# Editing an antibody against a DUF982 protein

Our target is a DUF982 domain-containing protein from Phyllobacterium.

Target sequence: MRRLRFESVTVETRHVGRYRVIASVDAAADFLAHDWPTEKGPIHLRARIACLDALENALSADEAREAFIEAAKESGILIRDDR

Starting antibody Fv, each chain numbered sequentially: VH: EVQLVESGAEVKKPGSSVKVSCKASGGDTSRYADTWVRQAPGQGLEWVGGFINYIGIPNYAQKFQGRVTITADESTSTAYMELTSLTSEDTAVYYCARILNSYEELKVPWGQGTLVTVSS VL: DIQLTQSPSSLSASVGDRVTITCQASQDIFYDFNWYQQKPGKAPNLLIYDADILATGVPSRFRGSGSGTDFTFTISSLQPEDIATYYCQQGYDNITTFGQGTRLEIK

The predicted pose of the binder on its target:
């Protein structure tokens, strides 16, 4: 399935005051590849690989989500969710 | 099932303000986004603004910047939309909706709509 | 802001016909795209989300497709209860935009 859904993650975008809600591996992969707002570090690459692996059923959607969160933390764009 | 109930219809004079409430009941979700959409008679849907509960900062359509305030009271499960400096062009039905985005599905319950009439 | 151009603005068709409505976004929005149905006097109702996923309880004659900028909504065999206005909608970057609507009538 192209859209492996997971519990959403909210990130900052290139536009101040605008946020993106990412709720699938497909959307995470697209954001990593095309819309990443800052410099890409080594954890960004790991997240891209994790998303591709999940789309090939070699990794779970939740594991890809965790990798995406770590990339967002590396770049300082993760919106905290304390709820 | 989440249900949204809006406050009653209002008749307002130009230049005044209106505050519409939207009370949520049922369901138990900690993560949601409230949105406000209006529809003038015979017209299409127009987004007014929204509020993601854990971000806590509302976002507004550019058209309404400076005139609209969207707030929420989590202790009463009630969202509010206040629109100021009303004109006859603000006559519309105002809907609240709650976006419930889970890993299983997206659900969007809607309130019944609140008619706001602005006339001299 | 992202604009959605919905076509046609109105449509008349017979029961059993295939109905097609299109919507074009002013920029690439991937799959952050939904379709709503609104019957007179009622609130809108979500039919399709993420471009092609049917909401719970929506009949299988409704179908969505597309990604990026070009999106299509289809009713495979029109039924009398499908008389409504249909709206496309996007929520990319927490900013929401609706198309202008397509009013669907039965001949």

Every structure and binding outcome here is computed, and none has been measured.

## 1. Light-chain Y31Q

We begin in CDR-L1, where Y31 rests against target R3. If we introduce Y31Q, predicted binding weakens sharply. The mutant has no reliable pose, which suggests glutamine cannot replace the ring. The starting design remains our reference, the best so far.

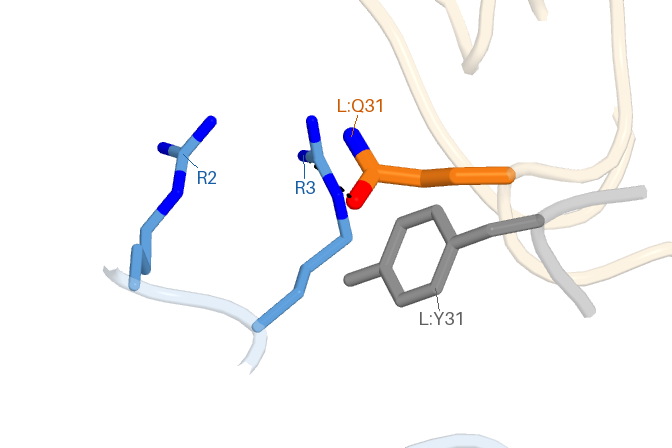
Light-chain Y31Q near target R2 and R3, with the old side chain gray, the new one orange and target residues blue. The close-ups each come from a single predicted structure, whose polar contacts are dashed; only those that persist from model to model count as bonds in the text.

## 2. Light-chain D93E

In CDR-L3, D93 touches target R18 and forms a salt bridge with R20. D93E gives a better predicted binder and becomes the reference. Glutamate now pairs with target R18, hydrogen-bonds to T13 and H15, and still touches R20. Its extra carbon probably brings the same charge within reach of more partners.

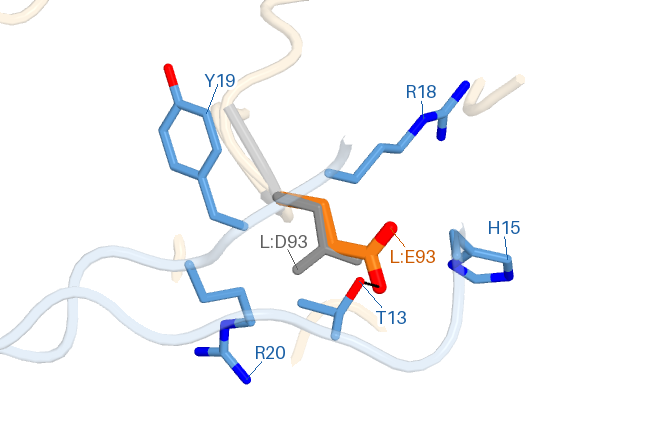
Light-chain D93E with target T13, H15, R18 and R20.

## 3. Heavy-chain N53L + light-chain I53M

Heavy-chain N53, in CDR-H2, hydrogen-bonds through its backbone to target R83, while light-chain I53, in CDR-L2, grazes target R3. Our predicted verdict is a much worse binder, so we keep neither edit.

Methionine still only grazes R3, and leucine has no lasting contact. Heavy-chain R31 also loses bonds to target S8 and D81, as does heavy-chain Y54 to target T10. That casts suspicion on N53L without isolating it.

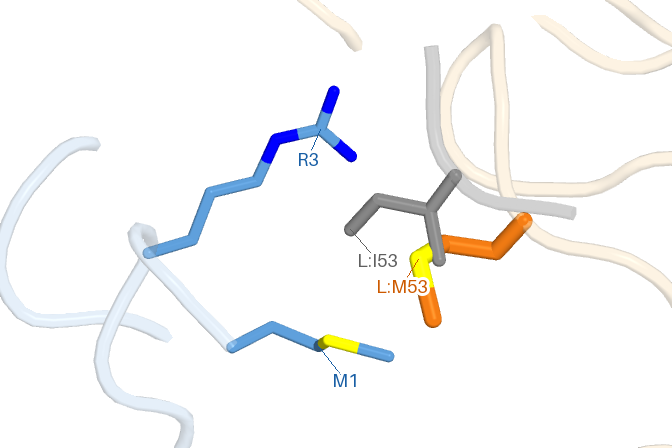
Light-chain I53M with target M1 and R3.

## 4. Light-chain Y31T

In the current reference, Y31 touches target R3 and D26 and hydrogen-bonds to S24 and the A27 backbone. Y31T is expected to be strongly detrimental to binding, and we drop it. No convincing pose emerges, perhaps because threonine's hydroxyl comes without tyrosine's reach or flat surface.

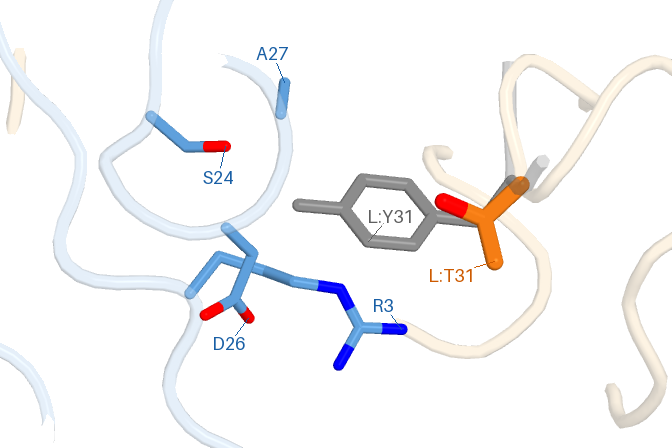
Light-chain Y31T, overlaid on the reference pose, with target R3, S24, D26 and A27.

## 5. Light-chain Y31F + Y92F

Now we remove the hydroxyls from that same Y31 and from Y92, which hydrogen-bonds to target R20 and D35 from CDR-L3. If tested, this mutant should come out far behind the reference, which we retain. Its placement is uncertain even with both rings intact. At least one hydroxyl probably matters, but we cannot say which.

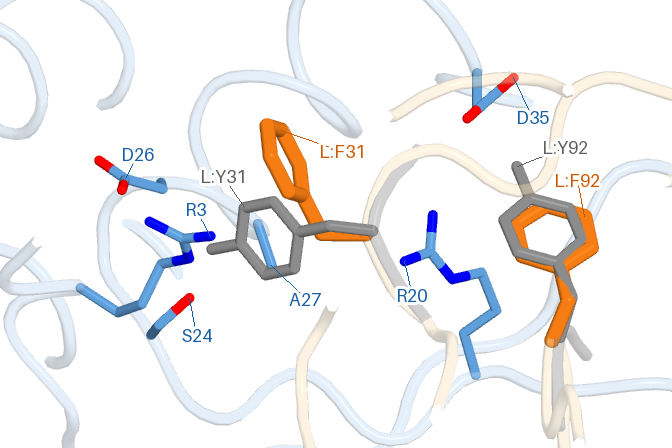
Light-chain Y31F + Y92F, overlaid on the reference pose, with target R3, R20, S24 and D35.

## 6. Light-chain Y31D + E93Q

Y31 lies against target R3 and D26, and E93 pairs with target R18. If we make both edits, modeled binding falls steeply, so the reference stands. There is no dependable pose to inspect. Losing the ring or neutralizing the glutamate could each be responsible.

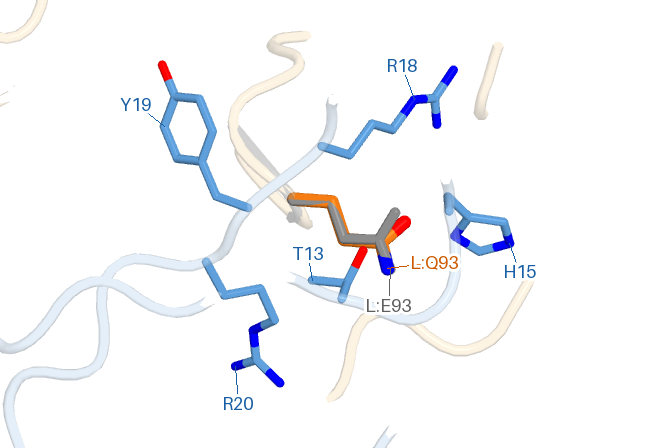
Light-chain E93Q, overlaid on the reference pose, with target T13, H15, R18 and R20.

## 7. Light-chain D50P + D52K

In CDR-L2, D50 pairs with target R5 and bonds through its backbone to target R3, the salt-bridge partner of D52. The prediction: a far worse binder, which we discard. The pose is unresolved, but removing two acids and adding a lysine beside arginines is plausibly costly, and proline may distort the loop.

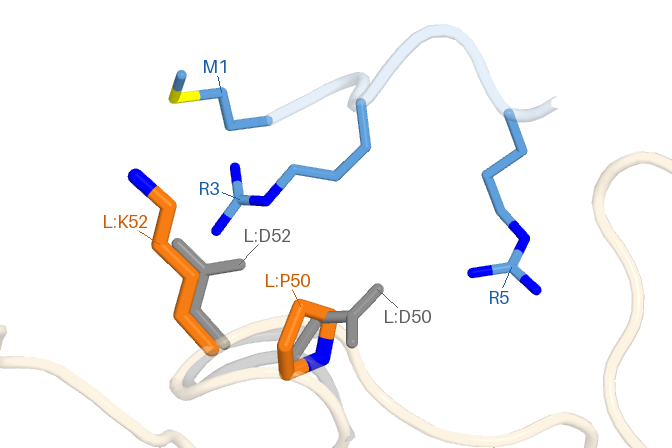
Light-chain D50P + D52K, overlaid on the reference pose, with target M1, R3 and R5.

## 8. Heavy-chain Y103A

Over in CDR-H3, Y103 leans on target F6. We can mark Y103A as a predicted improvement, and it joins the reference. Alanine still touches F6, so the large ring seems unnecessary, although the contacts do not explain the gain.

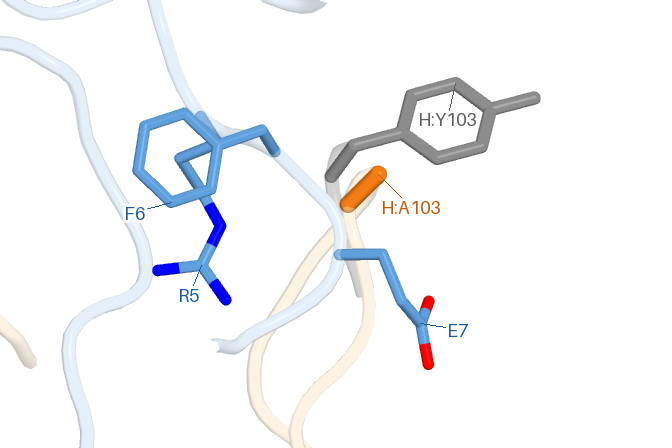
Heavy-chain Y103A with target R5, F6 and E7.

## 9. Heavy-chain I55V + A103Y

I55, in CDR-H2, contacts target Y19, and A103 contacts target F6. These edits are expected to harm binding, so neither stays. Valine adds contact with target I79 and tyrosine with target E7, but light-chain Y92 loses its hydrogen bond to target R20. Undoing Y103A may explain the setback, though valine could contribute.

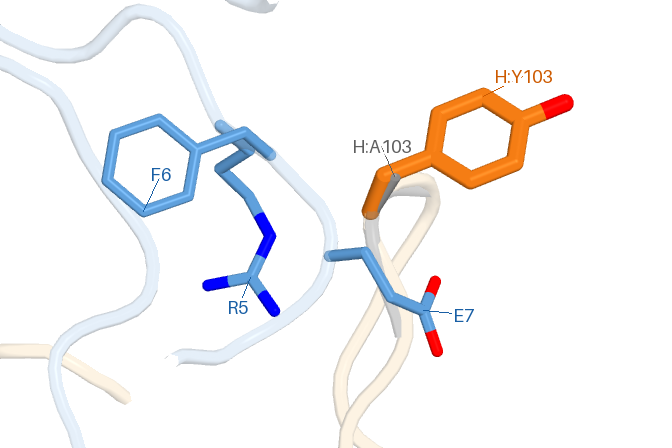
Heavy-chain A103Y with target R5, F6 and E7.

## 10. Heavy-chain N53D

N53 makes a backbone hydrogen bond to target R83. Put to the test, N53D should trail the reference badly, and we leave it behind. No trustworthy pose appears. An acid near arginine sounds attractive, and the contacts do not explain this loss.

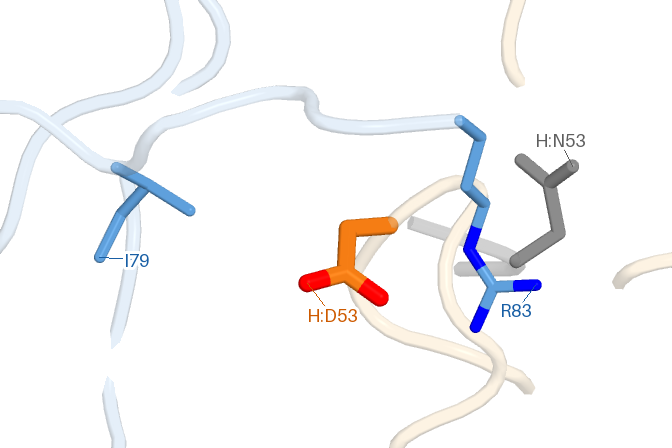
Heavy-chain N53D, overlaid on the reference pose, with target I79 and R83.

## 11. Light-chain N94S

In CDR-L3, N94 touches target Y19 and hydrogen-bonds to its backbone. If we introduce N94S, predicted binding stays about the same, and we keep the reference. Serine preserves these contacts, probably because one bond joins the two backbones and another small polar side chain can supply the other.

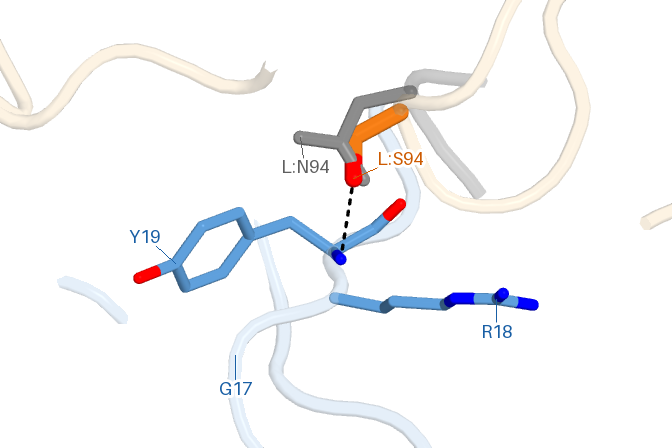
Light-chain N94S with target G17, R18 and Y19.

## 12. Heavy-chain N101I + light-chain D50Y

Both residues hold target R5, N101 by a hydrogen bond from CDR-H3 and D50 by a salt bridge. The computed result: a much worse binder, which we set aside. It cannot be placed reliably, possibly because R5 loses both polar side chains at once.

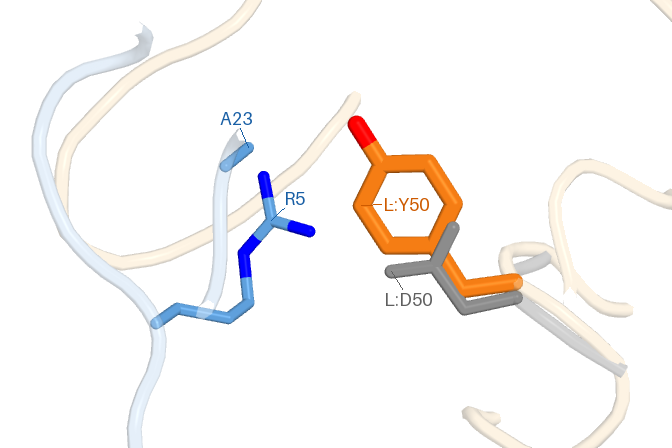
Light-chain D50Y, overlaid on the reference pose, with target R5 and A23.

## 13. Light-chain F30S

In CDR-L1, F30 covers D26, A27 and D30 on a target helix. We can label F30S a probably neutral edit in the predictions, leaving the reference unchanged. Serine hydrogen-bonds to target D30, which may compensate for the lost packing.

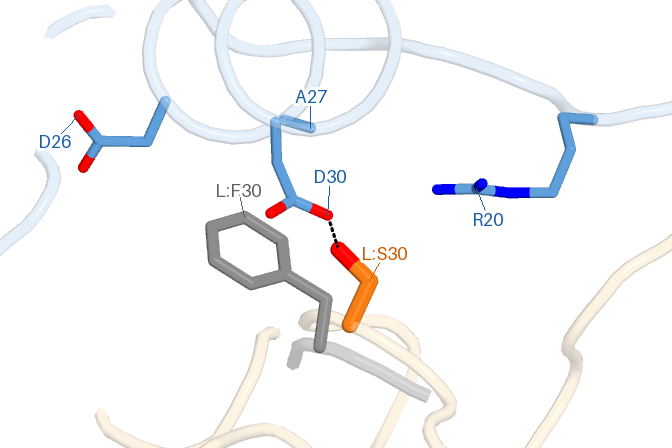
Light-chain F30S with target D26, A27 and D30.

## 14. Heavy-chain I55R

I55 sits against Y19 on a target strand. Relative to the reference, I55R is predicted to damage binding severely, so isoleucine stays. The mutant finds no clear pose. A long, charged side chain presumably fits poorly where a compact hydrophobic one meets the ring.

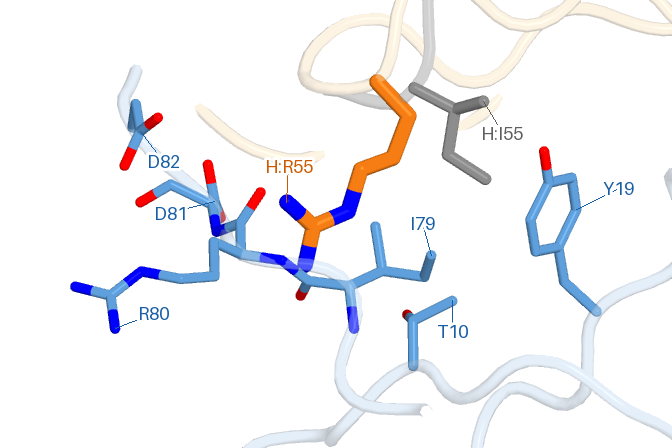
Heavy-chain I55R, overlaid on the reference pose, with target Y19, I79 and R80.

## 15. Light-chain F30G

We return to F30 and its contacts with target D26, A27 and D30. If tested, F30G should finish behind the reference, so we pass on it. Glycine makes no persistent contact, although light-chain N94 gains a hydrogen bond to target Y19. Unlike serine, glycine apparently offers the helix nothing in exchange for the ring.

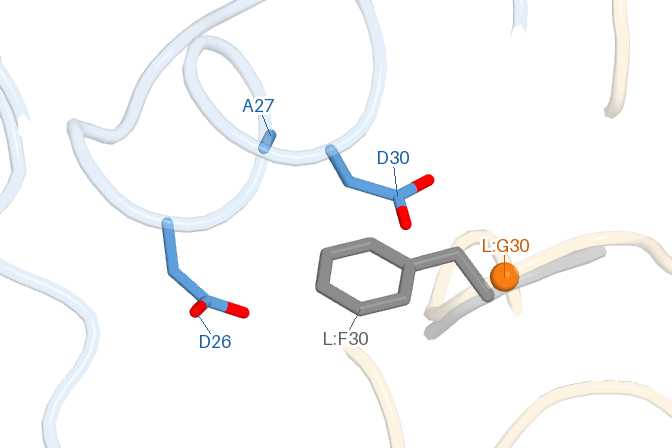
Light-chain F30G with target D26, A27 and D30.

## 16. Light-chain I95L

In CDR-L3, I95 lies against target R18. If we introduce I95L, computed binding hardly changes, and the reference holds. Leucine keeps that contact, suggesting either hydrophobic shape will serve.

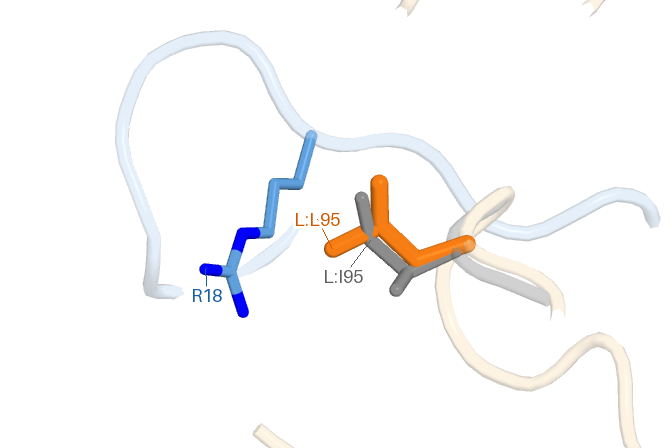
Light-chain I95L with target R18.

## 17. Heavy-chain R31K + light-chain I53D

R31, in CDR-H1, forms salt bridges with target E7 and D81 and hydrogen-bonds to S8, while I53 has no stable partner. Together the edits give a better predicted binder, our new reference.

Lysine keeps arginine's contacts, though it sits near the like charge of target R65. Aspartate gains a salt bridge to target R2. That bridge is a plausible reason, but neither edit is tried alone.

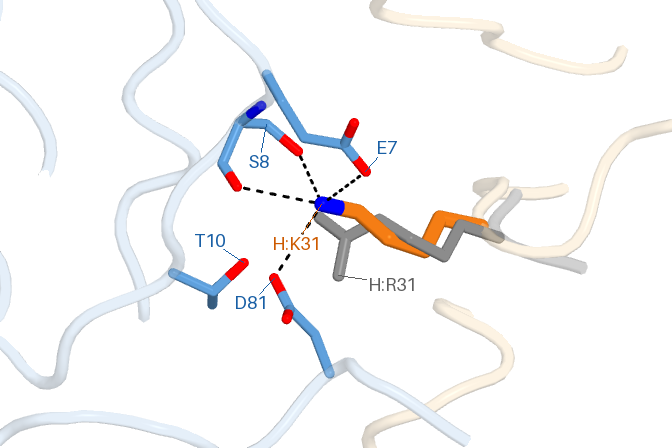
Heavy-chain R31K with target E7, S8 and D81.

## 18. Heavy-chain Y54I

In CDR-H2, Y54 hydrogen-bonds to target T10 and rests against T10 and D81. Y54I goes down as a far worse predicted binder, and we keep tyrosine. Isoleucine only brushes target R80, and the pose shifts. Heavy-chain K31 loses target D81 and light-chain F30 loses target A27, suggesting that Y54 helps position both chains.

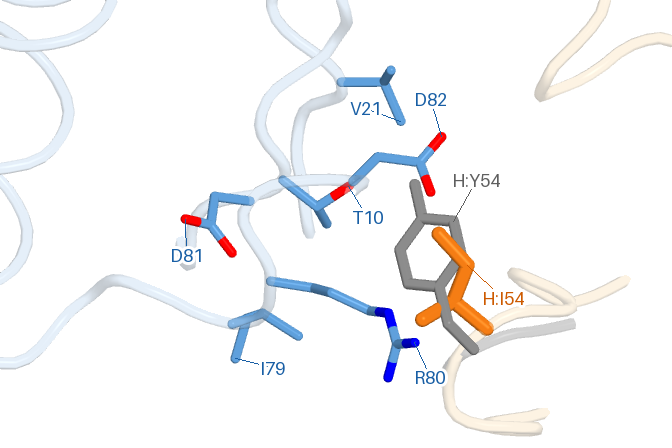
Heavy-chain Y54I with target T10, R80 and D81.

## What this target wants

Our best design carries heavy-chain R31K + Y103A and light-chain I53D + D93E. Its predicted binding is far better than the start's, with moderate confidence in the interface.

Final design: VH: EVQLVESGAEVKKPGSSVKVSCKASGGDTSKYADTWVRQAPGQGLEWVGGFINYIGIPNYAQKFQGRVTITADESTSTAYMELTSLTSEDTAVYYCARILNSAEELKVPWGQGTLVTVSS VL: DIQLTQSPSSLSASVGDRVTITCQASQDIFYDFNWYQQKPGKAPNLLIYDADDLATGVPSRFRGSGSGTDFTFTISSLQPEDIATYYCQQGYENITTFGQGTRLEIK

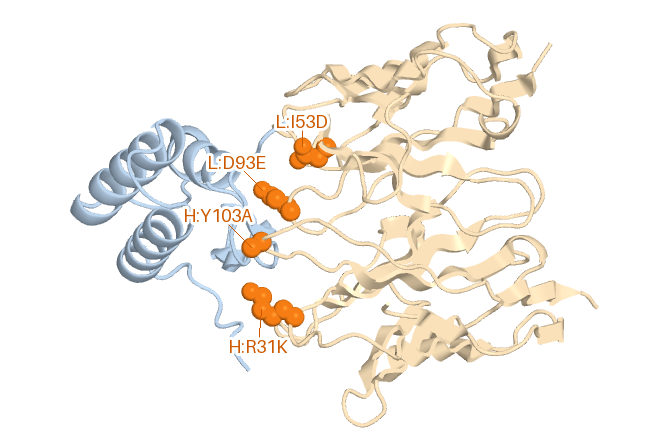
The final complex, with the target pale blue, the binder pale orange and changed side chains as orange spheres.

On the light chain, the predictions favor acids facing the target's arginines: D50 at R5, D52 at R3, D53 at R2, the unedited D32 at R20, and E93 at R18. Only E93 has its benefit isolated. They also favor keeping tyrosine at 31 and, less certainly, at 92. Light-chain position 30 accepts phenylalanine or serine, 94 asparagine or serine, and 95 isoleucine or leucine.

On the heavy chain, they favor a positive charge at 31 for target E7 and D81, tyrosine at 54 for target T10, and a compact hydrophobic residue at 55 for target Y19. Polar N101 stays beside target R5, and alanine at 103 is preferred to tyrosine against target F6.

The predictions argue against replacing light-chain Y31 or heavy-chain N53 and Y54, stripping the target's arginines of their polar partners, or placing arginine at heavy-chain 55 or glycine at light-chain 30.